# A nanobody against the phenylalanine face of an aryl carrier domain

A phenylalanine sits on a short helix of this target, with small residues beside it and a rim of lysine, arginine and glutamate side chains beyond. The target is a small domain from the bifunctional isochorismate lyase/aryl carrier protein of Actinomycetes, and the binder was a nanobody.

Target sequence: MSDDSTLTRDGVRAEIAELLYEDPAELTDDEDLVDFGLDSVRIMSLVERWRKRGVKITFAELAERSTLAEWWEVLEAR

Starting nanobody: QVQLQESGGGLVQAGGSLRLSCAASGSVSSRGVRGWYRQAPGKQREFVAISFRGAEIYAGSVKGRFTISRDNAKNTVYLQMNSLEPEDTAVYYCNVESGPLQYWGQGTQVTVSA

Modelled complex:
């Protein structure tokens, strides 16, 4: 409950939207993240942030995927 | 399975330049991520630069001064560091990503004197 190490789909949505100064409700599961405004620098920022919290993820795994749904598939397995 | 060897570190005066090299041995995909990270005394390791499928991504503090490049035929990645500042003093680590895994070199010391 107070443990930040567990990511959720809605949590990931919120973190992406925060970086882009957007409302999380505007980011749907199937929206193309690049079209939503996410660039490689911001992806690297998320990777760094999540790694510091103990998530075992790499830049390539996220950069190769286009949507929140696809990102969640990789992240939930971790 | 992957071994990384950094070289090119050393002592340089502020304003100077250094070029770091990182040779990889073992099975390393040319399509993978290659990167440089650094760790200054008393700080956590931080991202410096990565190269992925033709894209080059830099930390804000080094953008415009540092350039990552790679030679896939030699399995080598380079970091050209120009306009060095004392704040760039750190151990620089080469990094390779393969799937969820990261491989790290031993590090090379870069010291920038005023």
């Amino acid at each position: 409950m107070s443990d930040d190490s567990t990511l959720t789909r809605d949590g990931v949505r919120a973190e992406i939207a925060e970086l882009l100064y957007e409302d999380p409700a505007e980011l749907t599961d199937d929206e193309d993240l690049v079209d939503f405004g996410l660039d490689s620098v911001r992806i690297m920022s998320l990777v760094e942030r999540w790694r510091k919290r103990g998530v075992k993820i790499t830049f390539a795994e996220l950069a190769e995927r286009s949507t929140l749904a696809e990102w969640w598939e990789v992240l939930e397995a971790r | 399975q992957v071994q990384l060897q950094e070289s090119g570190g050393g002592l340089v005066q502020a304003g100077g330049s250094l070029r770091l090299s990182c040779a990889a041995s073992g099975s390393v995909s040319s399509r993978g991520v290659r990167g440089w990270y650094r760790q200054a005394p008393g700080k956590q390791r931080e991202f410096v630069a990565i190269s992925f499928r033709g894209a080059e991504i830099y930390a804000g503090s080094v953008k415009g001064r540092f350039t990552i490049s790679r030679d896939n035929a030699k399995n080598t990645v380079y970091l050209q560091m120009n306009s060095l500042e004392p704040e760039d003093t750190a151990v620089y680590y080469c990094n390779v990503e393969s799937g969820p895994l990261q491989y790290w070199g031993q590090g090379t010391q870069v010291t920038v004197s005023a």

Residues are numbered sequentially along each chain, without an antibody numbering scheme. Every structure and binding effect here is a computed estimate, plausible perhaps, but never measured.

## The starting interface

That phenylalanine is the target's Phe59. In the starting model, the nanobody's CDR2 residues Ile50, Phe52 and Ile57 gathered around it, while Arg53 formed a salt bridge with the target's Glu64. Val33 in CDR1 rested on the target's Ala60.

From the framework, Tyr37 and Phe47 lay against the target's Met44 and reached its Arg51 and Glu48, respectively. In CDR3, Glu97 paired with the target's Arg51, and Gly99 made a backbone hydrogen bond to its Thr58.

Each variant was built on the best design so far, called the template, and compared with it.

## The contacts around Phe59

I57Y, in CDR2, was predicted to weaken binding. The nanobody's Ile57 had nestled against the target's Ser40, Val41 and Phe59, and with tyrosine there the model could not place the nanobody reliably. A long, rigid ring may be too much for a spot occupied by a compact aliphatic side chain.

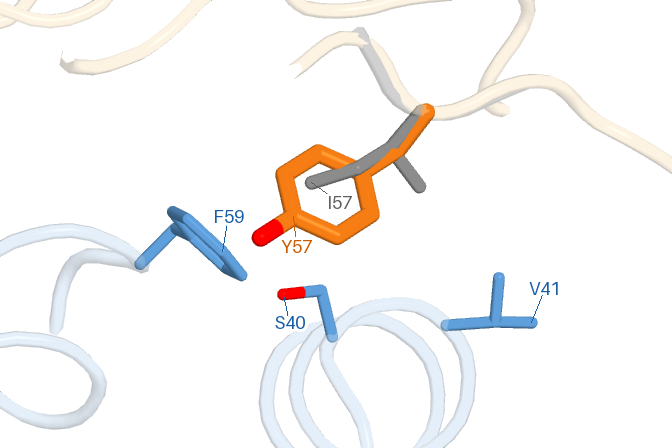
I57Y overlaid on the template's pose near Ser40, Val41 and Phe59, with the old side chain gray, the new one orange and target residues blue. The close-ups each come from a single predicted structure, whose polar contacts are dashed; only those that persist from model to model count as bonds in the text.

With I50H, also in CDR2, computed binding went down sharply. Ile50 had pressed against the target's Phe59, whereas the histidine variant had no dependable pose. Histidine is flatter and more polar, and its ring nitrogens need hydrogen-bond partners that a phenyl ring probably could not supply.

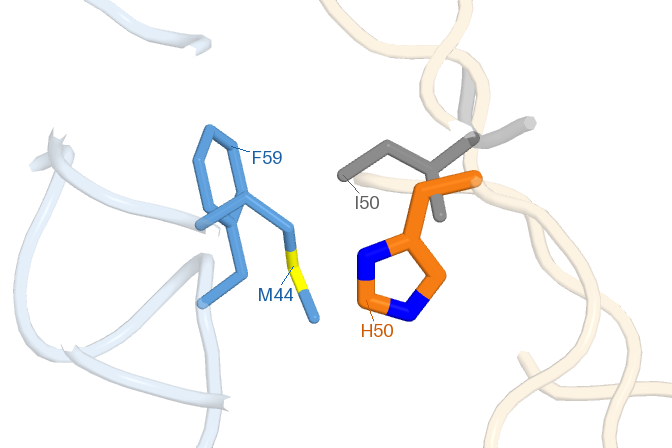
I50H shown with the target's Met44 and Phe59.

E97N, in CDR3, was predicted to destabilize the complex severely. Besides its salt bridge to Arg51, Glu97 had leaned on the target's Thr58 and hydrogen-bonded to the backbone of Phe59. No clear binding mode emerged with asparagine, which is both shorter and uncharged, so lost reach, lost charge or both could be responsible.

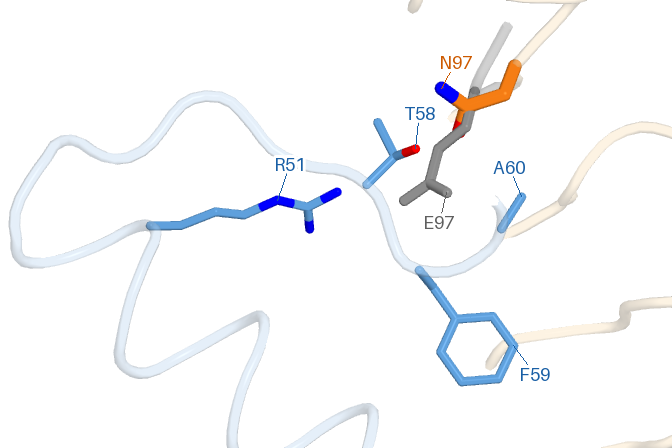
E97N overlaid on the template's pose, with the target's Arg51, Thr58, Phe59 and Ala60.

The CDR1 mutation V33A left predicted binding essentially unchanged. Valine had sat on the target's Ala60, while alanine only grazed Phe59. Elsewhere, the nanobody's Tyr37 and Arg45 picked up the target's Glu48 and its Gln44 hydrogen-bonded to the target's Lys52, but Gly99 lost its bond to Thr58. These shifts may have cancelled out, and the starting design remained the template.

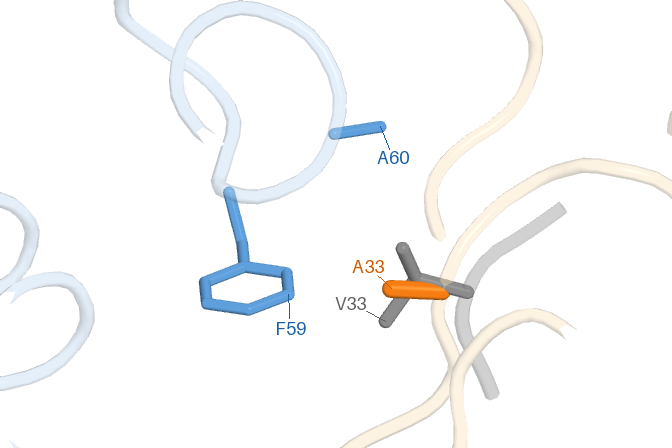
V33A beside the target's Phe59 and Ala60.

## Across the three loops

R34M+I57V+L101D was predicted to bind more tightly, and it became the template. Position 34 had no lasting contact with the target as either arginine or methionine. Val57 kept the packing on Ser40 and Val41, though in this model it fell short of Phe59. Leu101 had only brushed the target's Thr58, whereas Asp101 formed a salt bridge with its Lys56.

Nearby, the nanobody's Pro100 settled against Lys56, and Glu97 added packing on Phe59 and a hydrogen bond to the Ala60 backbone. Phe52 lost touch with Glu64. The new charge pair is an appealing explanation, but the three mutations arrived together and none can be credited alone.

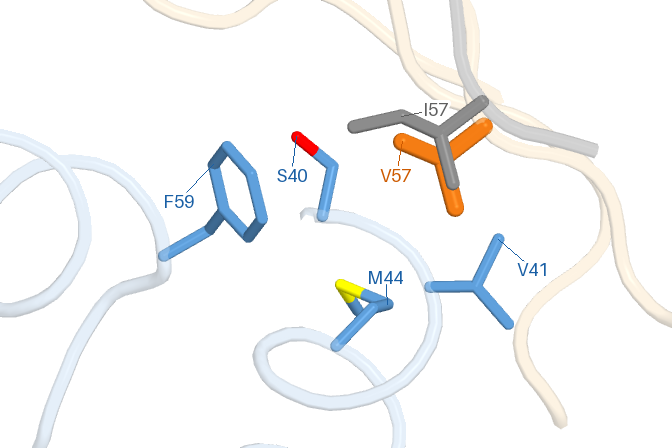
I57V with the target's Ser40, Val41, Met44 and Phe59.

For V33K+R53K+E97D, predicted binding was greatly reduced, and the model found no trustworthy pose. Lysine at 33 put a long, charged chain where valine had skimmed the target's Phe59 and Ala60. Lys53 and Asp97 preserved the charges that had paired with the target's Glu64 and Arg51, but altered their geometry. Aspartate is as short as the asparagine tried earlier, which hints that length matters at 97, although any of the three changes could have done the damage.

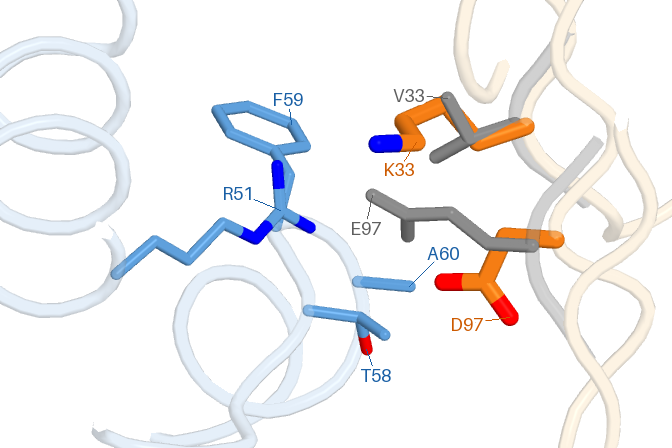
E97D and V33K overlaid on the template's pose, with the target's Arg51, Thr58, Phe59 and Ala60.

V33I+F52K+P100R was predicted to weaken binding drastically. Phe52 had covered the target's Phe59 and Ala60, Val33 had lightly touched the same pair, and Pro100 had rested on Lys56. The variant's position on the target was too uncertain to read new contacts. Charging a hydrophobic patch and placing arginine beside a target lysine are both plausible costs, and isoleucine added bulk at 33 as well.

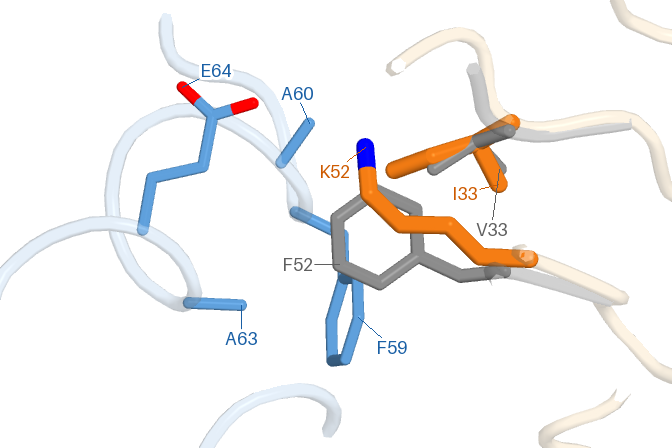
F52K and V33I overlaid on the template's pose, near the target's Phe59, Ala60, Ala63 and Glu64.

Computed binding also fell steeply with V33F+R53A+Q102W, which yielded no convincing pose. Alanine at 53 removed the charge that had paired with the target's Glu64. Large rings replaced Val33, beside Ala60, and Gln102, which had lain along the target's Arg51. Crowding and the missing salt bridge could each have contributed.

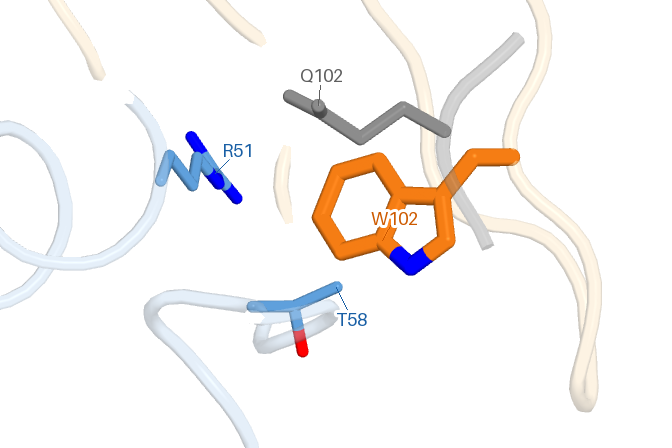
Q102W overlaid on the template's pose, next to the target's Arg51 and Thr58.

## CDR2 and its neighbors

F52Y made no appreciable difference to predicted binding, and the template stayed. Tyrosine covered the target's Phe59 and Ala60 just as phenylalanine had, while the nanobody's Arg53 lost its packing on Glu64. The ring seemed to do the work, with the added hydroxyl finding no partner on the target.

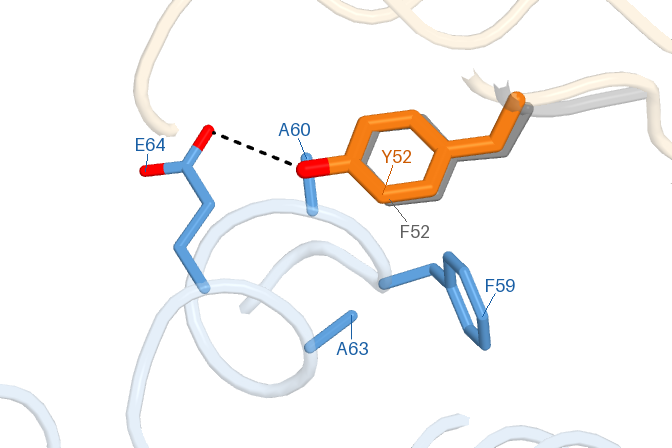
F52Y with the target's Phe59, Ala60, Ala63 and Glu64.

A55I, further along CDR2, was predicted to stabilize the complex and was carried forward. Ala55 had made no persistent contact, and isoleucine just reached the target's Ser40. Here too, Arg53 stopped packing on Glu64. A larger nonpolar side chain might extend the hydrophobic edge or steady the loop, but so faint a contact does not really explain the gain.

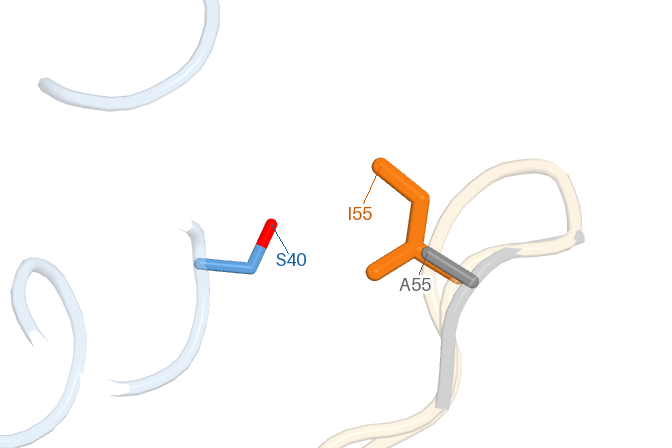
A55I near the target's Ser40.

F52Y, tried on this new template, again left computed binding about level and was not kept. Phe52 now reached the target's Ala63 as well as Phe59 and Ala60, while tyrosine held only the latter pair. The nanobody's Gln102 gained a hydrogen bond to Arg51, and Arg53 lost its salt bridge to Glu64. In both backgrounds, either ring appeared to serve.

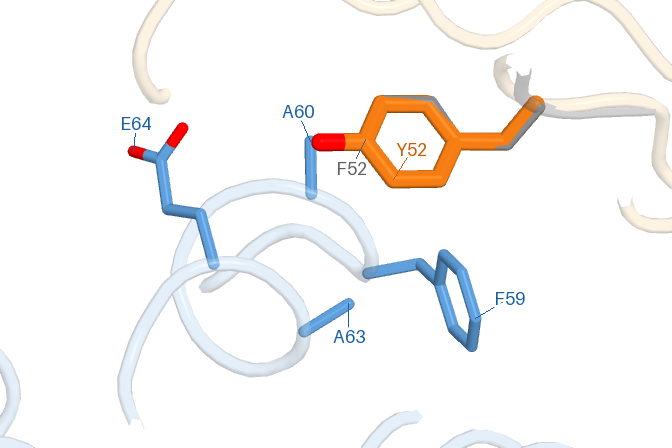
F52Y in the Ile55 template, with the target's Phe59, Ala60, Ala63 and Glu64.

## CDR3, CDR1 and the helix beginning at Thr58

G99Y, in CDR3, was predicted to bind far more weakly. Glycine's backbone hydrogen bond to the target's Thr58 gave way to a tyrosine that lay against Glu61 and Arg78 and hydrogen-bonded to the arginine. The nanobody's Phe52 also gained contact with Glu64.

However, Glu97 lost its packing on Phe59 and its bond to the Ala60 backbone, and Gln102 came away from Arg51. The ring seems to have won contacts on the rim by pulling CDR3 off more valuable ones.

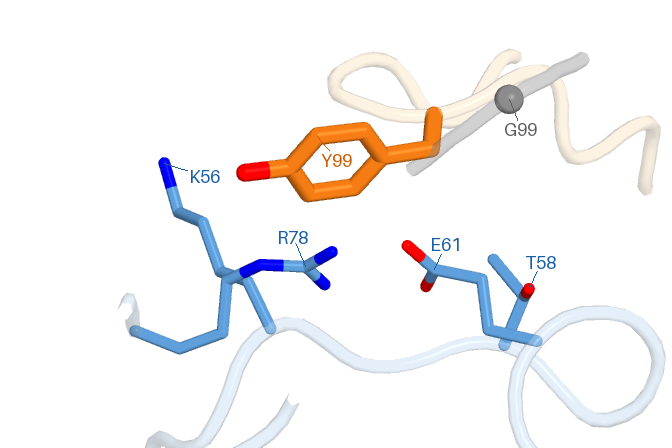
G99Y among the target's Lys56, Thr58, Glu61 and Arg78.

With G99K, predicted binding held roughly steady, so the template was retained. The bond to Thr58 disappeared here too, but lysine ran along the target's Glu61 and formed a salt bridge with Glu64. The nanobody's Tyr37 added contacts with Glu48, and Gln102 hydrogen-bonded to Arg51.

Glycine was therefore not indispensable. Unlike tyrosine, the flexible lysine left Glu97's contacts intact, and its charge suited the acidic side of this helix.

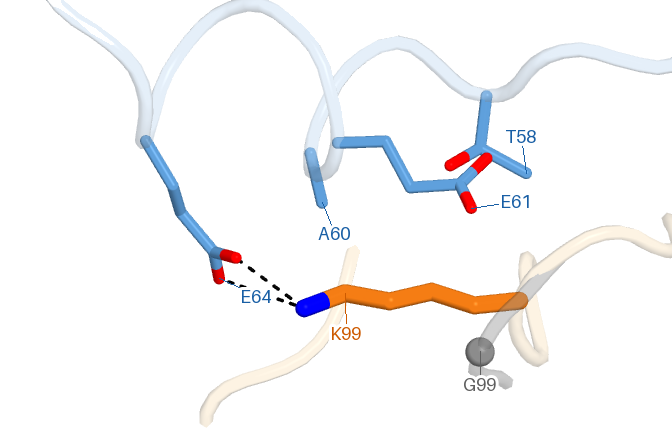
G99K with the target's Thr58, Ala60, Glu61 and Glu64.

V33A was then tested on the current template, and computed binding went up, making this variant the new template. Valine had been packed against the target's Ala60, which alanine touched only lightly, and the nanobody's Phe52 gained packing on Glu64.

A smaller side chain may have let the neighboring ring settle closer. The same mutation had been neutral in the starting design, so its benefit apparently depended on the mutations adopted in between.

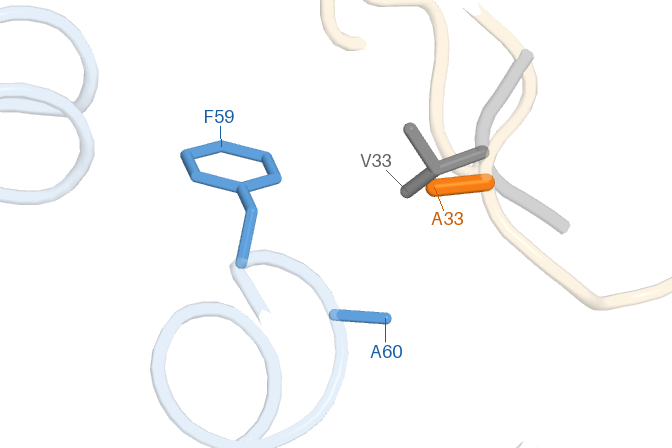
V33A in the Ile55 template, beside the target's Phe59 and Ala60.

Q102N, in CDR3, reduced predicted binding. Glutamine had lain against the target's Arg51, and the shorter asparagine hydrogen-bonded to it instead. Across the interface, the nanobody's Val57 lost a contact with Phe59 that it had in this template. An exposed hydrogen bond competes with water and may have been a poor trade for that packing.

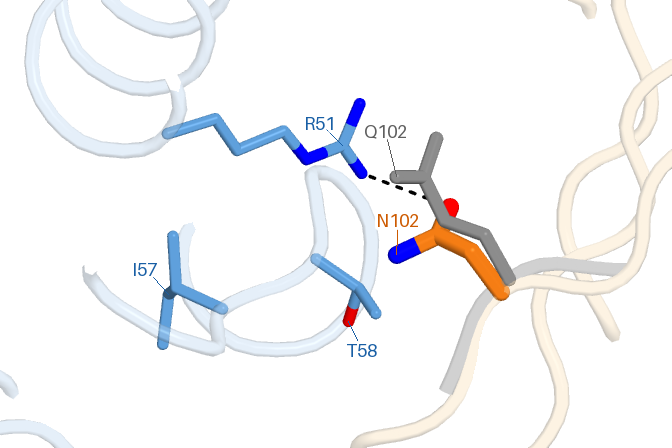
Q102N with the target's Arg51, Ile57 and Thr58.

G99R+P100L+D101N was predicted to destabilize the complex heavily. In the template, Gly99 had bonded to the target's Thr58, Pro100 had rested on Arg78, and Asp101 had paired with Lys56. The variant could not be placed with any certainty. Since lysine was tolerated at 99, positive charge there is an unlikely sole cause, and losing proline's rigidity or aspartate's charge may have mattered.

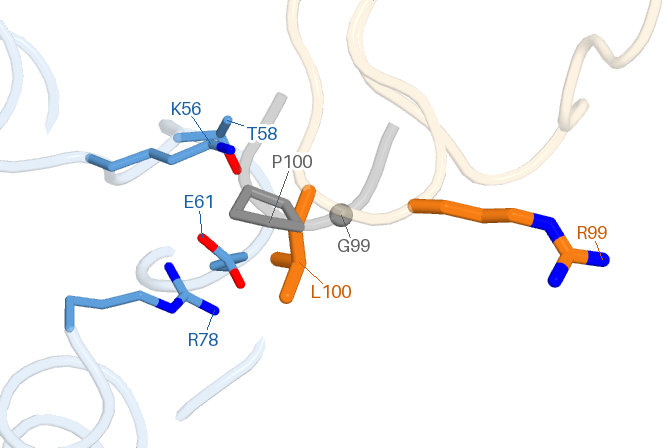
P100L and G99R overlaid on the template's pose, with the target's Lys56, Thr58, Glu61 and Arg78.

A33G had no clear effect on predicted binding, and alanine stayed. Glycine grazed the target's Ala60 much as alanine had, while the nanobody's Ile55 gained packing on Phe59. Removing the remaining methyl group apparently cost little and offered little.

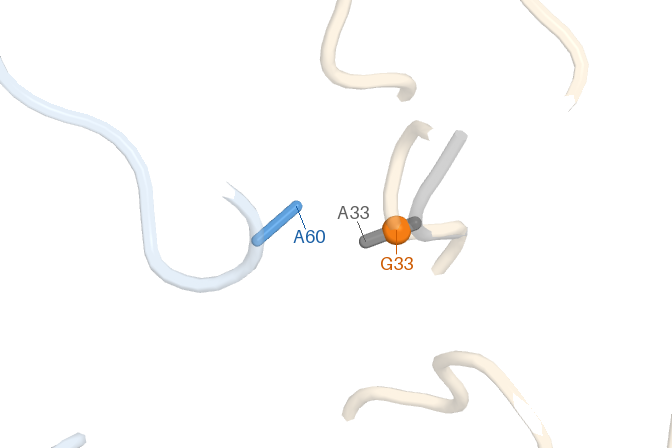
A33G next to the target's Ala60.

G99S+P100F+D101N sent computed binding down a long way. Ser99 had no stable contact to replace glycine's bond to the target's Thr58, and Phe100 lay on Glu61 where proline had met Arg78. Asn101 merely brushed Thr58, with the Lys56 salt bridge gone, and the nanobody's Val57 slipped off Phe59. Both variants that replaced Pro100 and Asp101 together fared badly, though neither separated their roles.

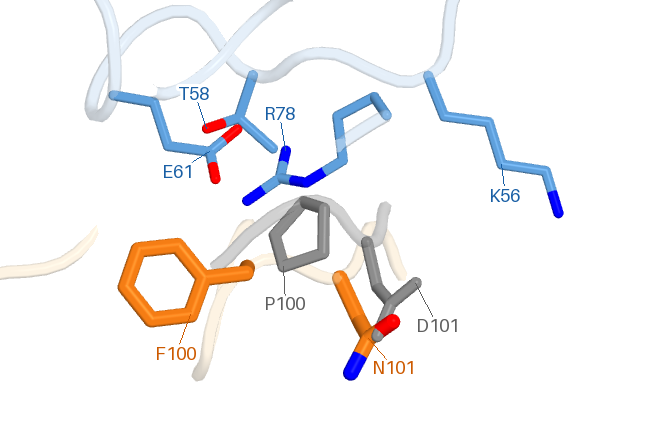
P100F and D101N with the target's Lys56, Thr58, Glu61 and Arg78.

## The resulting complex

The best design carried V33A+R34M+A55I+I57V+L101D. It was predicted to bind much more tightly than the starting nanobody, with a confidently modelled interface.

Final nanobody: QVQLQESGGGLVQAGGSLRLSCAASGSVSSRGAMGWYRQAPGKQREFVAISFRGIEVYAGSVKGRFTISRDNAKNTVYLQMNSLEPEDTAVYYCNVESGPDQYWGQGTQVTVSA

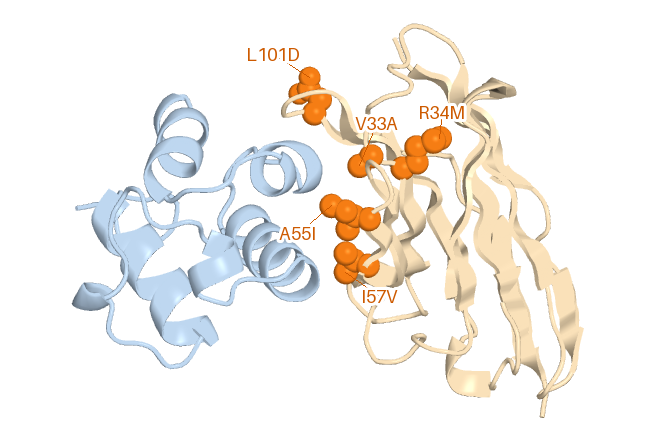
The whole final complex, with the target pale blue, the nanobody pale orange and side chains that differ from the start as orange spheres.

## What this target wants from a binder

The predictions favor a hydrophobic cradle for the target's Phe59: isoleucine at nanobody position 50, phenylalanine or tyrosine at 52, and a compact aliphatic residue at 57 that also meets Ser40, Val41 and Met44. They favor isoleucine over alanine at 55, and alanine or glycine at 33, facing Ala60. Framework residues Phe47 and Tyr37 supported the modelled interface at the target's Met44, Glu48 and Arg51, but were never varied.

On the polar side, the models favor glutamate at 97, which reached both the target's Arg51 and the backbone of Phe59 and Ala60, and glutamine at 102 alongside Arg51. Arg53 facing Glu64, Pro100 facing Arg78 and Asp101 facing Lys56 look worth keeping, though they were changed only in combinations. Position 99 accepted glycine or lysine.

The predictions argue against histidine at 50, tyrosine at 57 or 99, and shortening the side chain at 97 or 102. Less certainly, they discourage lysine at 52 and bulk at 33. New contacts on the rim tended not to help when they came at the expense of the hold on Phe59.